# Tuning a nanobody against dynein light chain Tctex-type 1

The target is dynein light chain Tctex-type 1: MDENLNSIVSEETTFPVDDVSKIIKSAVEEVIERNTYQHSKVKQWSDKIVEQVLNHLKDLNKSFKYITTCVIMQKNGAGFHTASSCFWDPATDGSCTVRWENKSMYCIISVFGLAI

The starting nanobody, numbered sequentially along its chain: QVQLQESGGGLVQAGGSLRLSCAASGRISSNYAMGWFRQAPGTEREFVAAIYRKIDLSYYADSVKGRFTISIDKAKNTVYLQMNSLKPEDTAVYYCAAGEHLRLPGSQLYWGQGTQVTVSS

Here is the predicted structure of the unmutated complex.
């Protein structure tokens, strides 16, 4: 149950997972929605996605430091796995990972937020 | 180019409710947020609530969470602020605002003229 200290730690000091998920999905859709994988463009796409995500994160909550990562991978049958682990404050800090794909590529975006 | 017109302000007893409206005229980018700020005499204008049109995301100042609800009618280009459980400290002029990022410093915002909300004890 979360009615004790975690309930008192308001939404301003709690990582807003659902809001962050919406921000990530919108950024990916806007930047790469219909494009086919192009090695020459993935740097531009990933930079733009991260920029849009960070700008919206700044608008949401000034009490967090954020780390945003973006991986774009061509669909070619190769296996791929990532993992992360954090020493942080589980009452306030959090993360959100969105796995997006189209016909030719995967896009995996993670946001980590540390309350300050 | 964008004009914002607030309505719905007035006098209400503590514990009561009011609904503010902000109608936008002109073209509003789908990337724009619309929302509300308020200013009491002798204080700085403070953020109240905002809603993003494109990502269907809303957020609130801590002082109003659970009491205020922002919504939008995209067809009418009108944003609403339902204010419940009003307190005397909610007394202020409420301003509608629009722009890409309402809380990011340096953002260019369009502003309405404001509507007075007075909450009596």
């Amino acid at each position: 149950m979360d009615e004790n200290l975690n309930s008192i730690v308001s939404e301003e000091t709690t990582f807003p997972v659902d809001d962050v998920s919406k921000i990530i999905k919108s950024a990916v859709e806007e930047v790469i929605e219909r494009n086919t994988y192009q090695h020459s463009k993935v740097k531009q796409w990933s930079d733009k996605i991260v920029e849009q995500v960070l700008n919206h994160l700044k608008d949401l909550n000034k009490s967090f430091k954020y780390i945003t990562t973006c991986v774009i991978m061509q669909k070619n049958g190769a296996g791929f796995h990532t993992a992360s682990s954090c020493f942080w404050d589980p009452a306030t800090d959090g993360s959100c990972t969105v796995r997006w794909e189209n016909k030719s590529m995967y896009c995996i975006i993670s946001v980590f937020g540390l309350a300050i | 180019q964008v004009q914002l017109q607030e309505s719905g302000g007035g006098l209400v007893q503590a514990g009561g409710s009011l609904r503010l409206s902000c109608a936008a005229s002109g073209r509003i980018s789908s990337n724009y947020a619309m929302g509300w700020f308020r200013q009491a005499p002798g204080t700085e204008r403070e953020f109240v609530a905002a809603i993003y049109r494109k990502i269907d995301l809303s957020y609130y100042a801590d002082s109003v969470k659970g009491r205020f609800t922002i919504s939008i009618d995209k067809a009418k280009n009108t944003v609403y602020l339902q204010m419940n459980s009003l307190k005397p400290e909610d007394t202020a002029v409420y301003y509608c605002a629009a722009g890409e990022h309402l809380r990011l410093p340096g953002s260019q915002l369009y502003w309405g003229q404001g509507t007075q909300v007075t909450v009596s004890s």

All the structures and outcomes described here are computed predictions, and none has been measured in an experiment.

## The middle of CDR3

The first step is R103I, which trades a long, charged side chain in the binder's CDR3 loop for a branched, nonpolar one. The starting design has no reliable placement on the target, so Arg103 has no contacts to describe. Computed binding goes down. The variant cannot be placed either, leaving the drop unexplained, and the start remains the baseline.

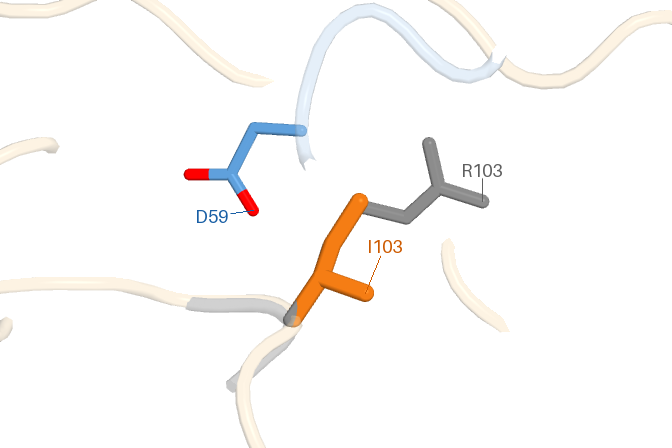
R103I near target Asp59, with the old binder laid onto the new pose, the old side chain in gray, the new in orange and the target in blue. Dashes in these pictures mark polar contacts in a single prediction; only those that persist from model to model count as bonds in the text.

Next door, L104Y puts an aromatic ring in place of Leu104, whose partners are also unknown. This lowers computed binding too, again with no dependable structure to show why, and the mutation is dropped.

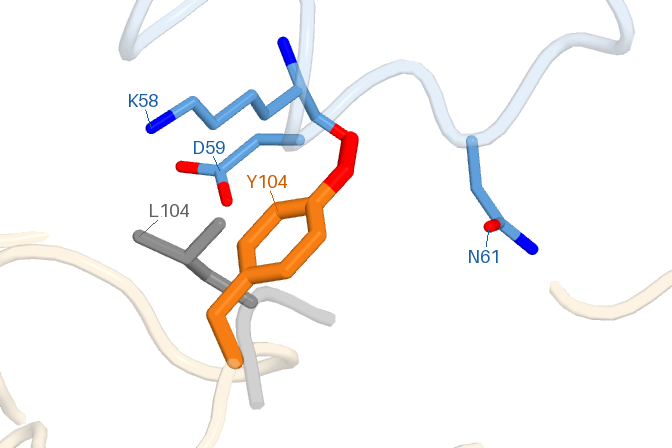
L104Y beside target Lys58, Asp59 and Asn61.

## CDR2 and CDR3

Y52K/R103H changes Tyr52 in CDR2 along with Arg103, neither of which has defined contacts. Computed binding rises sharply, and the pair becomes the baseline.

The nanobody now docks convincingly. Its Lys52 rests against target His56, hydrogen bonds to it, and forms a salt bridge with target Asp59. Binder His103 lies against target Asp59 and Asn61, with hydrogen bonds to Asp59 that involve the backbones of both residues. A positive charge facing this acidic spot is a plausible source of the gain, but the mutations arrive together and neither can take sole credit.

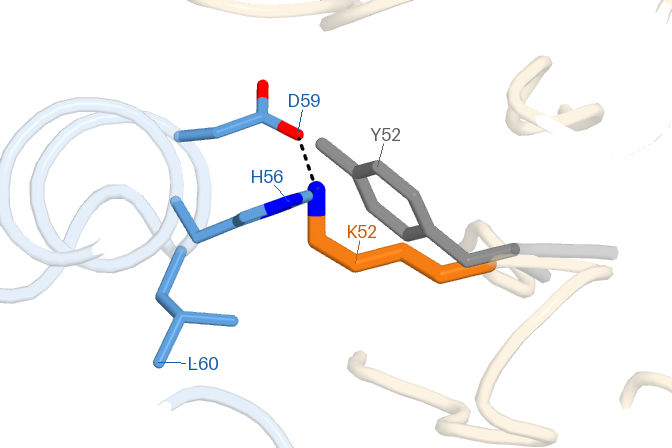
Y52K with target His56, Asp59 and Leu60.

S58V replaces Ser58, a CDR2 residue with no lasting contact with the target. The result is a large fall in computed binding and the loss of a reliable pose, so serine stays. Contacts do not explain this; a branched side chain might disturb the shape of CDR2.

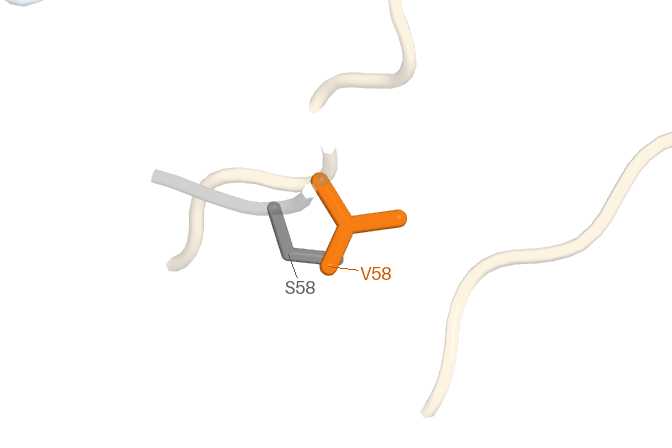
S58V, with no target residue near enough to be drawn.

K54S/H103R/L104G alters the binder's Lys54, which forms a salt bridge with target Glu30, its His103 at target Asp59 and Asn61, and its Leu104, which leans on target Asn55 and Lys58. Computed binding drops steeply, and the baseline holds. The variant has no clear pose. Serine cannot keep the salt bridge and glycine has no side chain to pack, though any of the three changes could contribute.

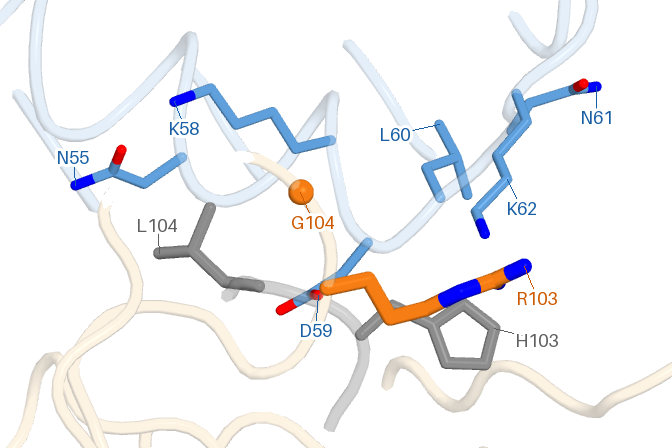
H103R/L104G among target Asn55, Lys58, Asp59 and Asn61.

In L57W/P105D, binder Leu57 starts out against target Asp19 and Ile23, while Pro105 only grazes target Lys58. Computed binding goes far down, the docking becomes uncertain, and both mutations are discarded. Tryptophan may be too large for leucine's place on the helix, or removing proline may loosen CDR3.

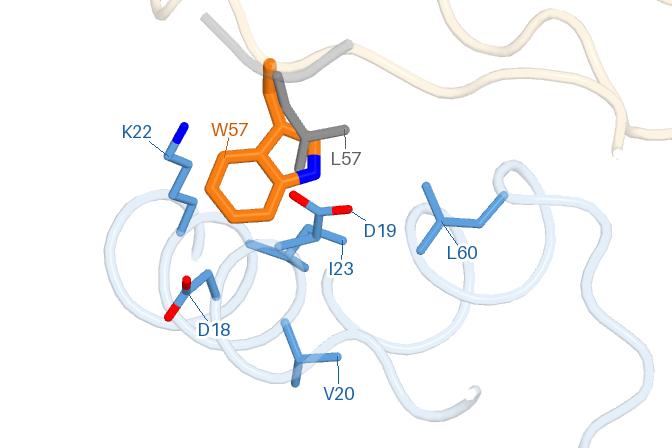
L57W, laid onto the earlier design's pose, near target Asp19, Lys22, Ile23 and Leu60.

L102F enlarges Leu102, a CDR3 residue that hydrogen bonds to target Asp59 through its own backbone. Computed binding goes up, and Phe102 joins the baseline. The backbone bond is unchanged, and the new contacts appear over in CDR2, where binder Ile55 settles against target Lys22, Ser26 and His56. The ring may therefore act indirectly, by adjusting how the loops sit.

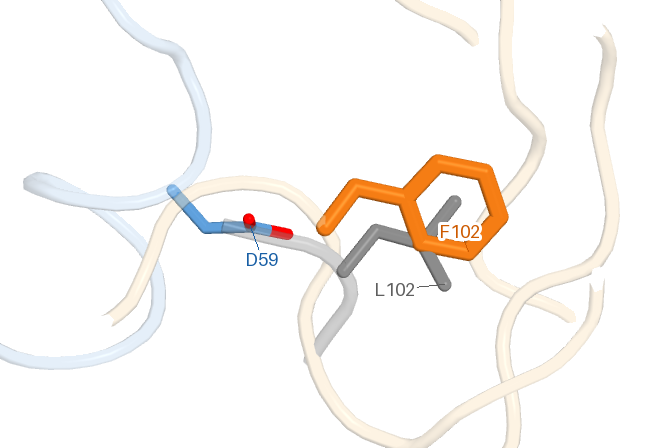
L102F next to target Asp59.

## Leu104 and the CDR2 contacts

D56S/L104F changes binder Asp56, whose backbone hydrogen bonds to target Lys22, and Leu104, now lying against target Asn55, Lys58 and Asp59. Computed binding falls a long way, and the pair is set aside. With no trustworthy pose, the cause is open: the rigid ring may fit poorly, or aspartate may help shape CDR2.

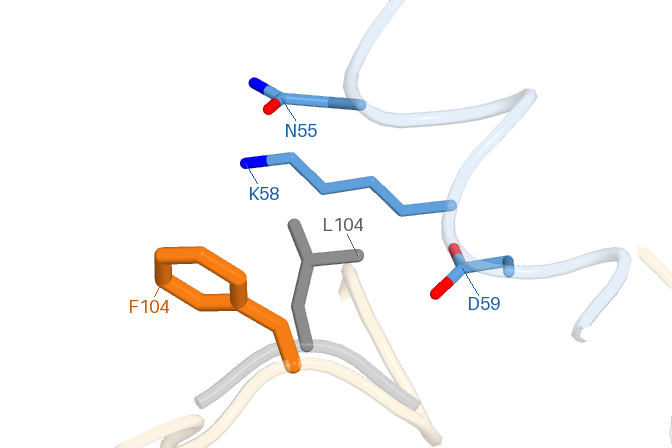
L104F with target Asn55, Lys58 and Asp59.

K54L/L104M tries flexible methionine at the same Leu104 patch and puts leucine in place of Lys54, the partner of target Glu30. Again computed binding is much lower, no clear docking emerges, and the baseline stands. Since methionine is a mild substitution, the missing salt bridge is a natural suspect, though it is not tested alone.

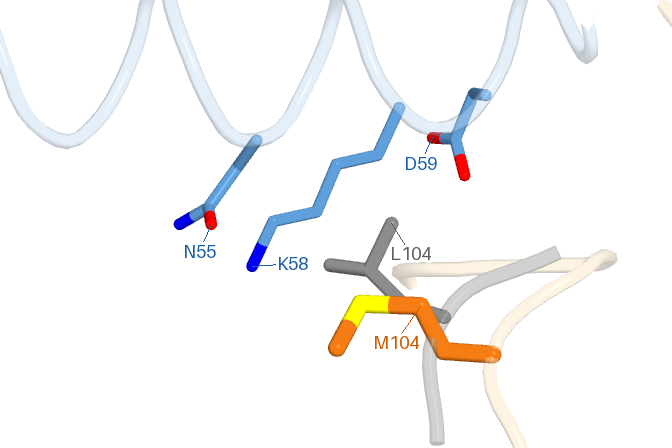
L104M facing target Asn55, Lys58 and Asp59.

I55V/F102L/L104R shortens Ile55, which touches target Lys22, Ile23, Ser26 and His56. It also returns backbone-bonded Phe102 to leucine and puts a positive charge where Leu104 meets target Lys58. A steep decline in computed binding follows, and nothing is kept. The pose is unresolved, but reduced packing, reversal of the earlier gain and repulsion from that lysine could all play a part.

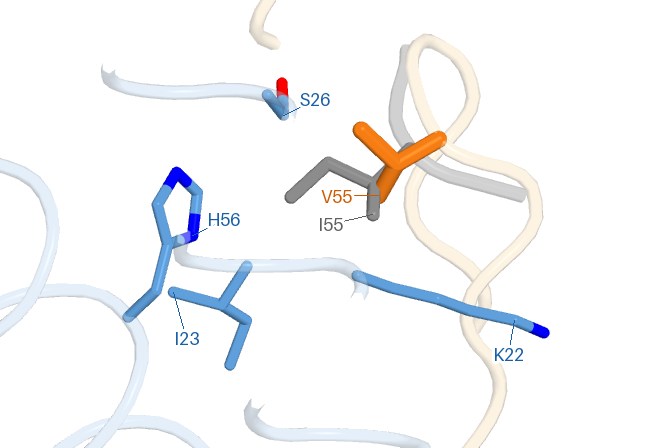
I55V, laid onto the earlier design's pose, with target Lys22, Ile23, Ser26 and His56.

I55F/Y59F/L104N revisits those packing sites with a larger residue for Ile55 and a polar one for Leu104. It also takes the hydroxyl off binder Tyr59, which hydrogen bonds to target Asp59 and rests on Asp59 and Leu60. Computed binding sinks heavily, leaving the baseline as it is. The variant cannot be placed with confidence, perhaps because of crowding, the missing hydrogen bond or the loss of nonpolar surface.

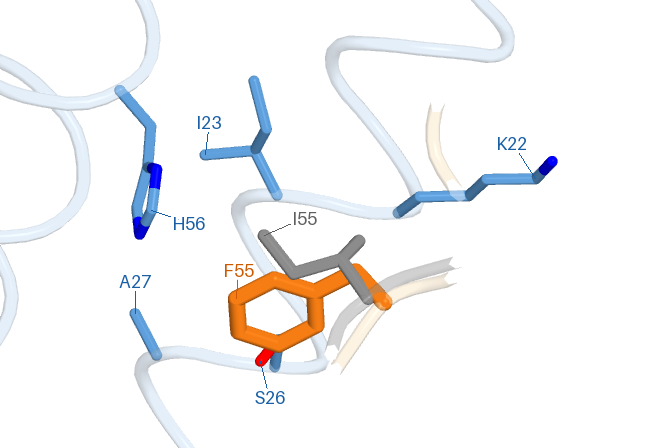
I55F, laid onto the earlier design's pose, with target Lys22, Ile23, Ser26, Ala27 and His56.

Y59H/H103R/L104A replaces the binder's Tyr59, His103 and Leu104, all of which touch target Asp59. This sends computed binding far down, with no settled pose, and the set is dropped. Histidine has less reach than tyrosine and alanine less surface than leucine, so the fit around that aspartate may loosen from several sides.

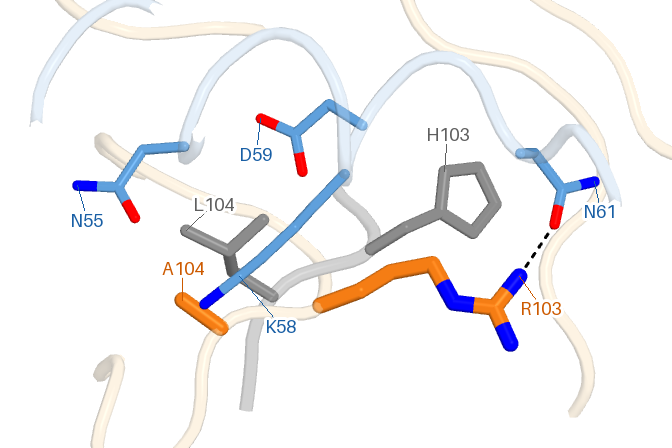
H103R/L104A near target Asn55, Lys58, Asp59 and Asn61.

## Around target Glu30 and Asp59

N31H/K52F/K54R brings in CDR1, where Asn31 just brushes target Glu30. It also changes Lys52, bonded to target His56 and Asp59, and Lys54, paired with Glu30. Computed binding drops sharply, the docking is no longer reliable, and the baseline is retained. Arginine preserves a positive charge, but phenylalanine can make neither the salt bridge nor the side-chain hydrogen bond of Lys52, making K52F a likely but unproven cause.

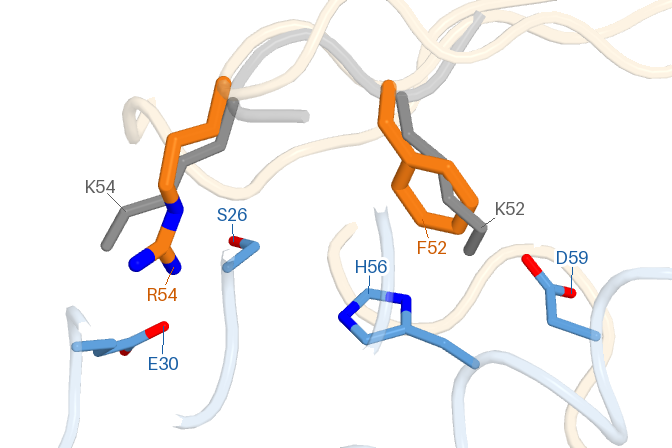
K52F/K54R, laid onto the earlier design's pose, with target Ser26, Glu30, His56 and Asp59.

N31D alone gives Asn31, at the edge of target Glu30, a negative charge. Computed binding stays about level, and the mutation is not adopted. Binder Asp31 sits close to the like-charged glutamate, so the lack of a penalty may mean that water screens the repulsion or that there is little contact to lose.

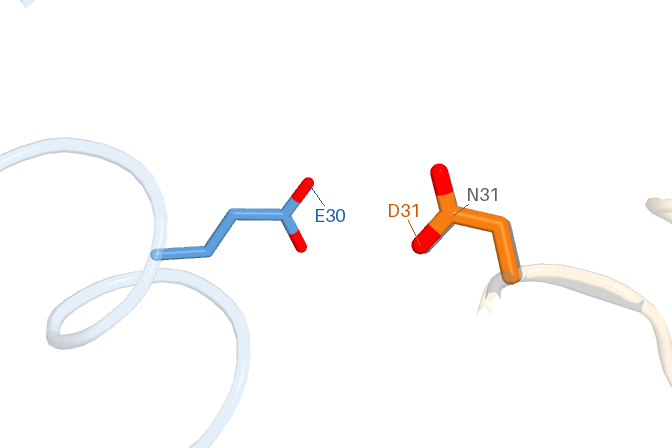
N31D beside target Glu30.

N31H/H101Y/Q108K changes the same lightly engaged Asn31 and two CDR3 residues: His101, which lies against target Asn55, His56 and Asp59, and Gln108, which has no persistent partner. Computed binding rises, and all three mutations enter the baseline.

Binder His31 now packs against target Glu30 and hydrogen bonds to it, as suits a hydrogen bond donor facing a carboxylate. Tyr101 keeps the same neighbors as the histidine it replaces, and Lys108 makes no steady contact. His31 offers the most visible explanation, but its share of the gain is not isolated.

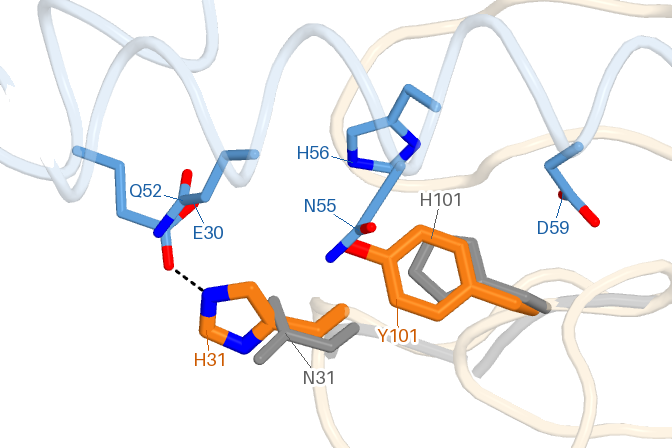
N31H/H101Y with target Glu30, Gln52, Asn55, His56 and Asp59.

H103F swaps the polar ring of His103 for a nonpolar one. The histidine touches target Asp59 and Asn61, and its hydrogen bonds include one to the backbone of Asp59. Computed binding falls greatly, so histidine stays.

This variant still docks, which makes the loss easier to read. Phe103 keeps the packing and the bond made by its own backbone, but the bond to the target's backbone disappears. Elsewhere, binder Ile55 loses touch with target His56, and binder Leu104 with target Asp59. A side-chain donor at position 103 appears to help seat both loops.

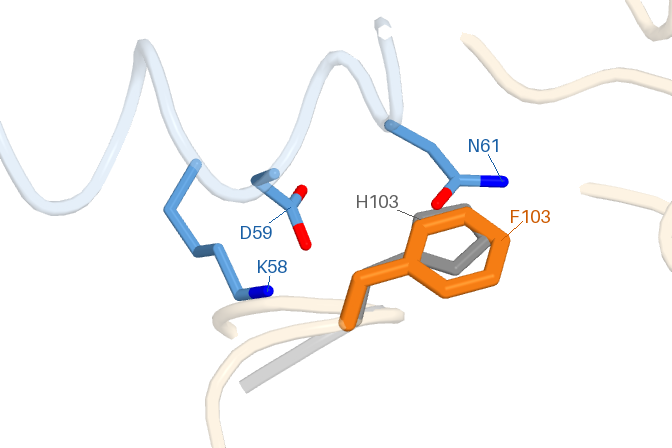
H103F with target Lys58, Asp59 and Asn61.

H31L/Y59F puts nonpolar residues in place of His31 and Tyr59, which hydrogen bond to target Glu30 and Asp59 respectively. Computed binding goes down by a wide margin, and neither is carried forward. There is no dependable pose, but neither new side chain can donate a hydrogen bond, which suggests that at least one of those bonds matters.

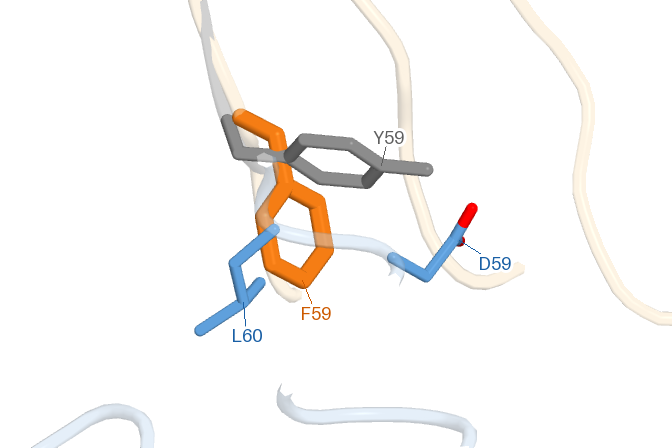
Y59F, laid onto the earlier design's pose, near target Asp59 and Leu60.

H31N/Y101H/H103R restores three starting residues, replacing His31 at target Glu30, Tyr101 on target Asn55, His56 and Asp59, and His103 at target Asp59 and Asn61. Computed binding declines, and the baseline is unchanged.

Binder Asn31 hydrogen bonds to target Glu30 without packing against it, while His101 keeps its neighbors and adds a bond to target Asp59. Arg103 bonds to the backbone of target Asp59 and Leu60 but leaves Asn61. In CDR2, Ile55 parts from target Ser26 and His56, and Asp56 loses its backbone bond to target Lys22. The added hydrogen bonds seem not to repay the looser fit.

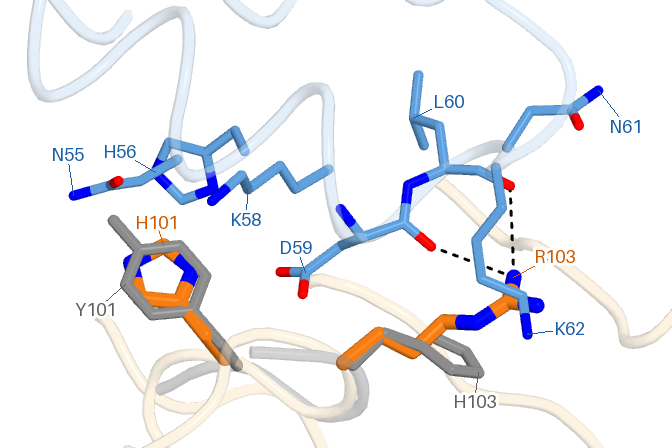
Y101H/H103R among target Asn55, His56, Asp59, Leu60 and Asn61.

## The whole interface

The best design carries N31H/Y52K/H101Y/L102F/R103H/Q108K. It has a confidently predicted interface, and its computed binding is far above that of the start.

Its sequence is: QVQLQESGGGLVQAGGSLRLSCAASGRISSHYAMGWFRQAPGTEREFVAAIKRKIDLSYYADSVKGRFTISIDKAKNTVYLQMNSLKPEDTAVYYCAAGEYFHLPGSKLYWGQGTQVTVSS

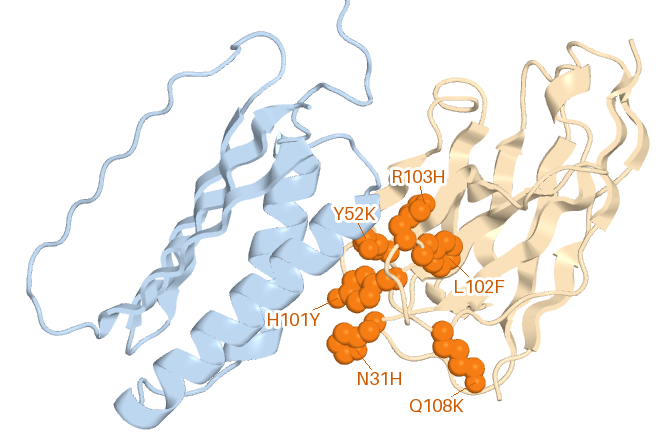
The final complex, with the target in pale blue, the binder in pale orange and the side chains that differ from the start as orange spheres.

The predictions favor a binder that surrounds target Asp59. That means a positive Lys52, a hydroxyl-bearing Tyr59, a ring at position 101, and backbone hydrogen bonds from positions 102 and 103. Phenylalanine is preferred to leucine at 102, whereas 103 does best with histidine, which can both pack and bond to the target's backbone. At target Glu30, the favored partners are a positive Lys54 and a hydrogen-bonding His31.

Around these polar contacts, the predictions favor medium-sized aliphatic side chains against the target's helices: the binder's Ile55, Leu57 and Leu104. Every variant that replaces one of them has lower computed binding, although that evidence, like the evidence for Lys52, Lys54 and Tyr59, comes almost entirely from combined mutations. The changes to avoid, by these predictions, are resizing those packing residues, stripping positive charges or donors from positions facing the target's acidic residues, and putting valine at binder position 58, which matters even without a steady contact.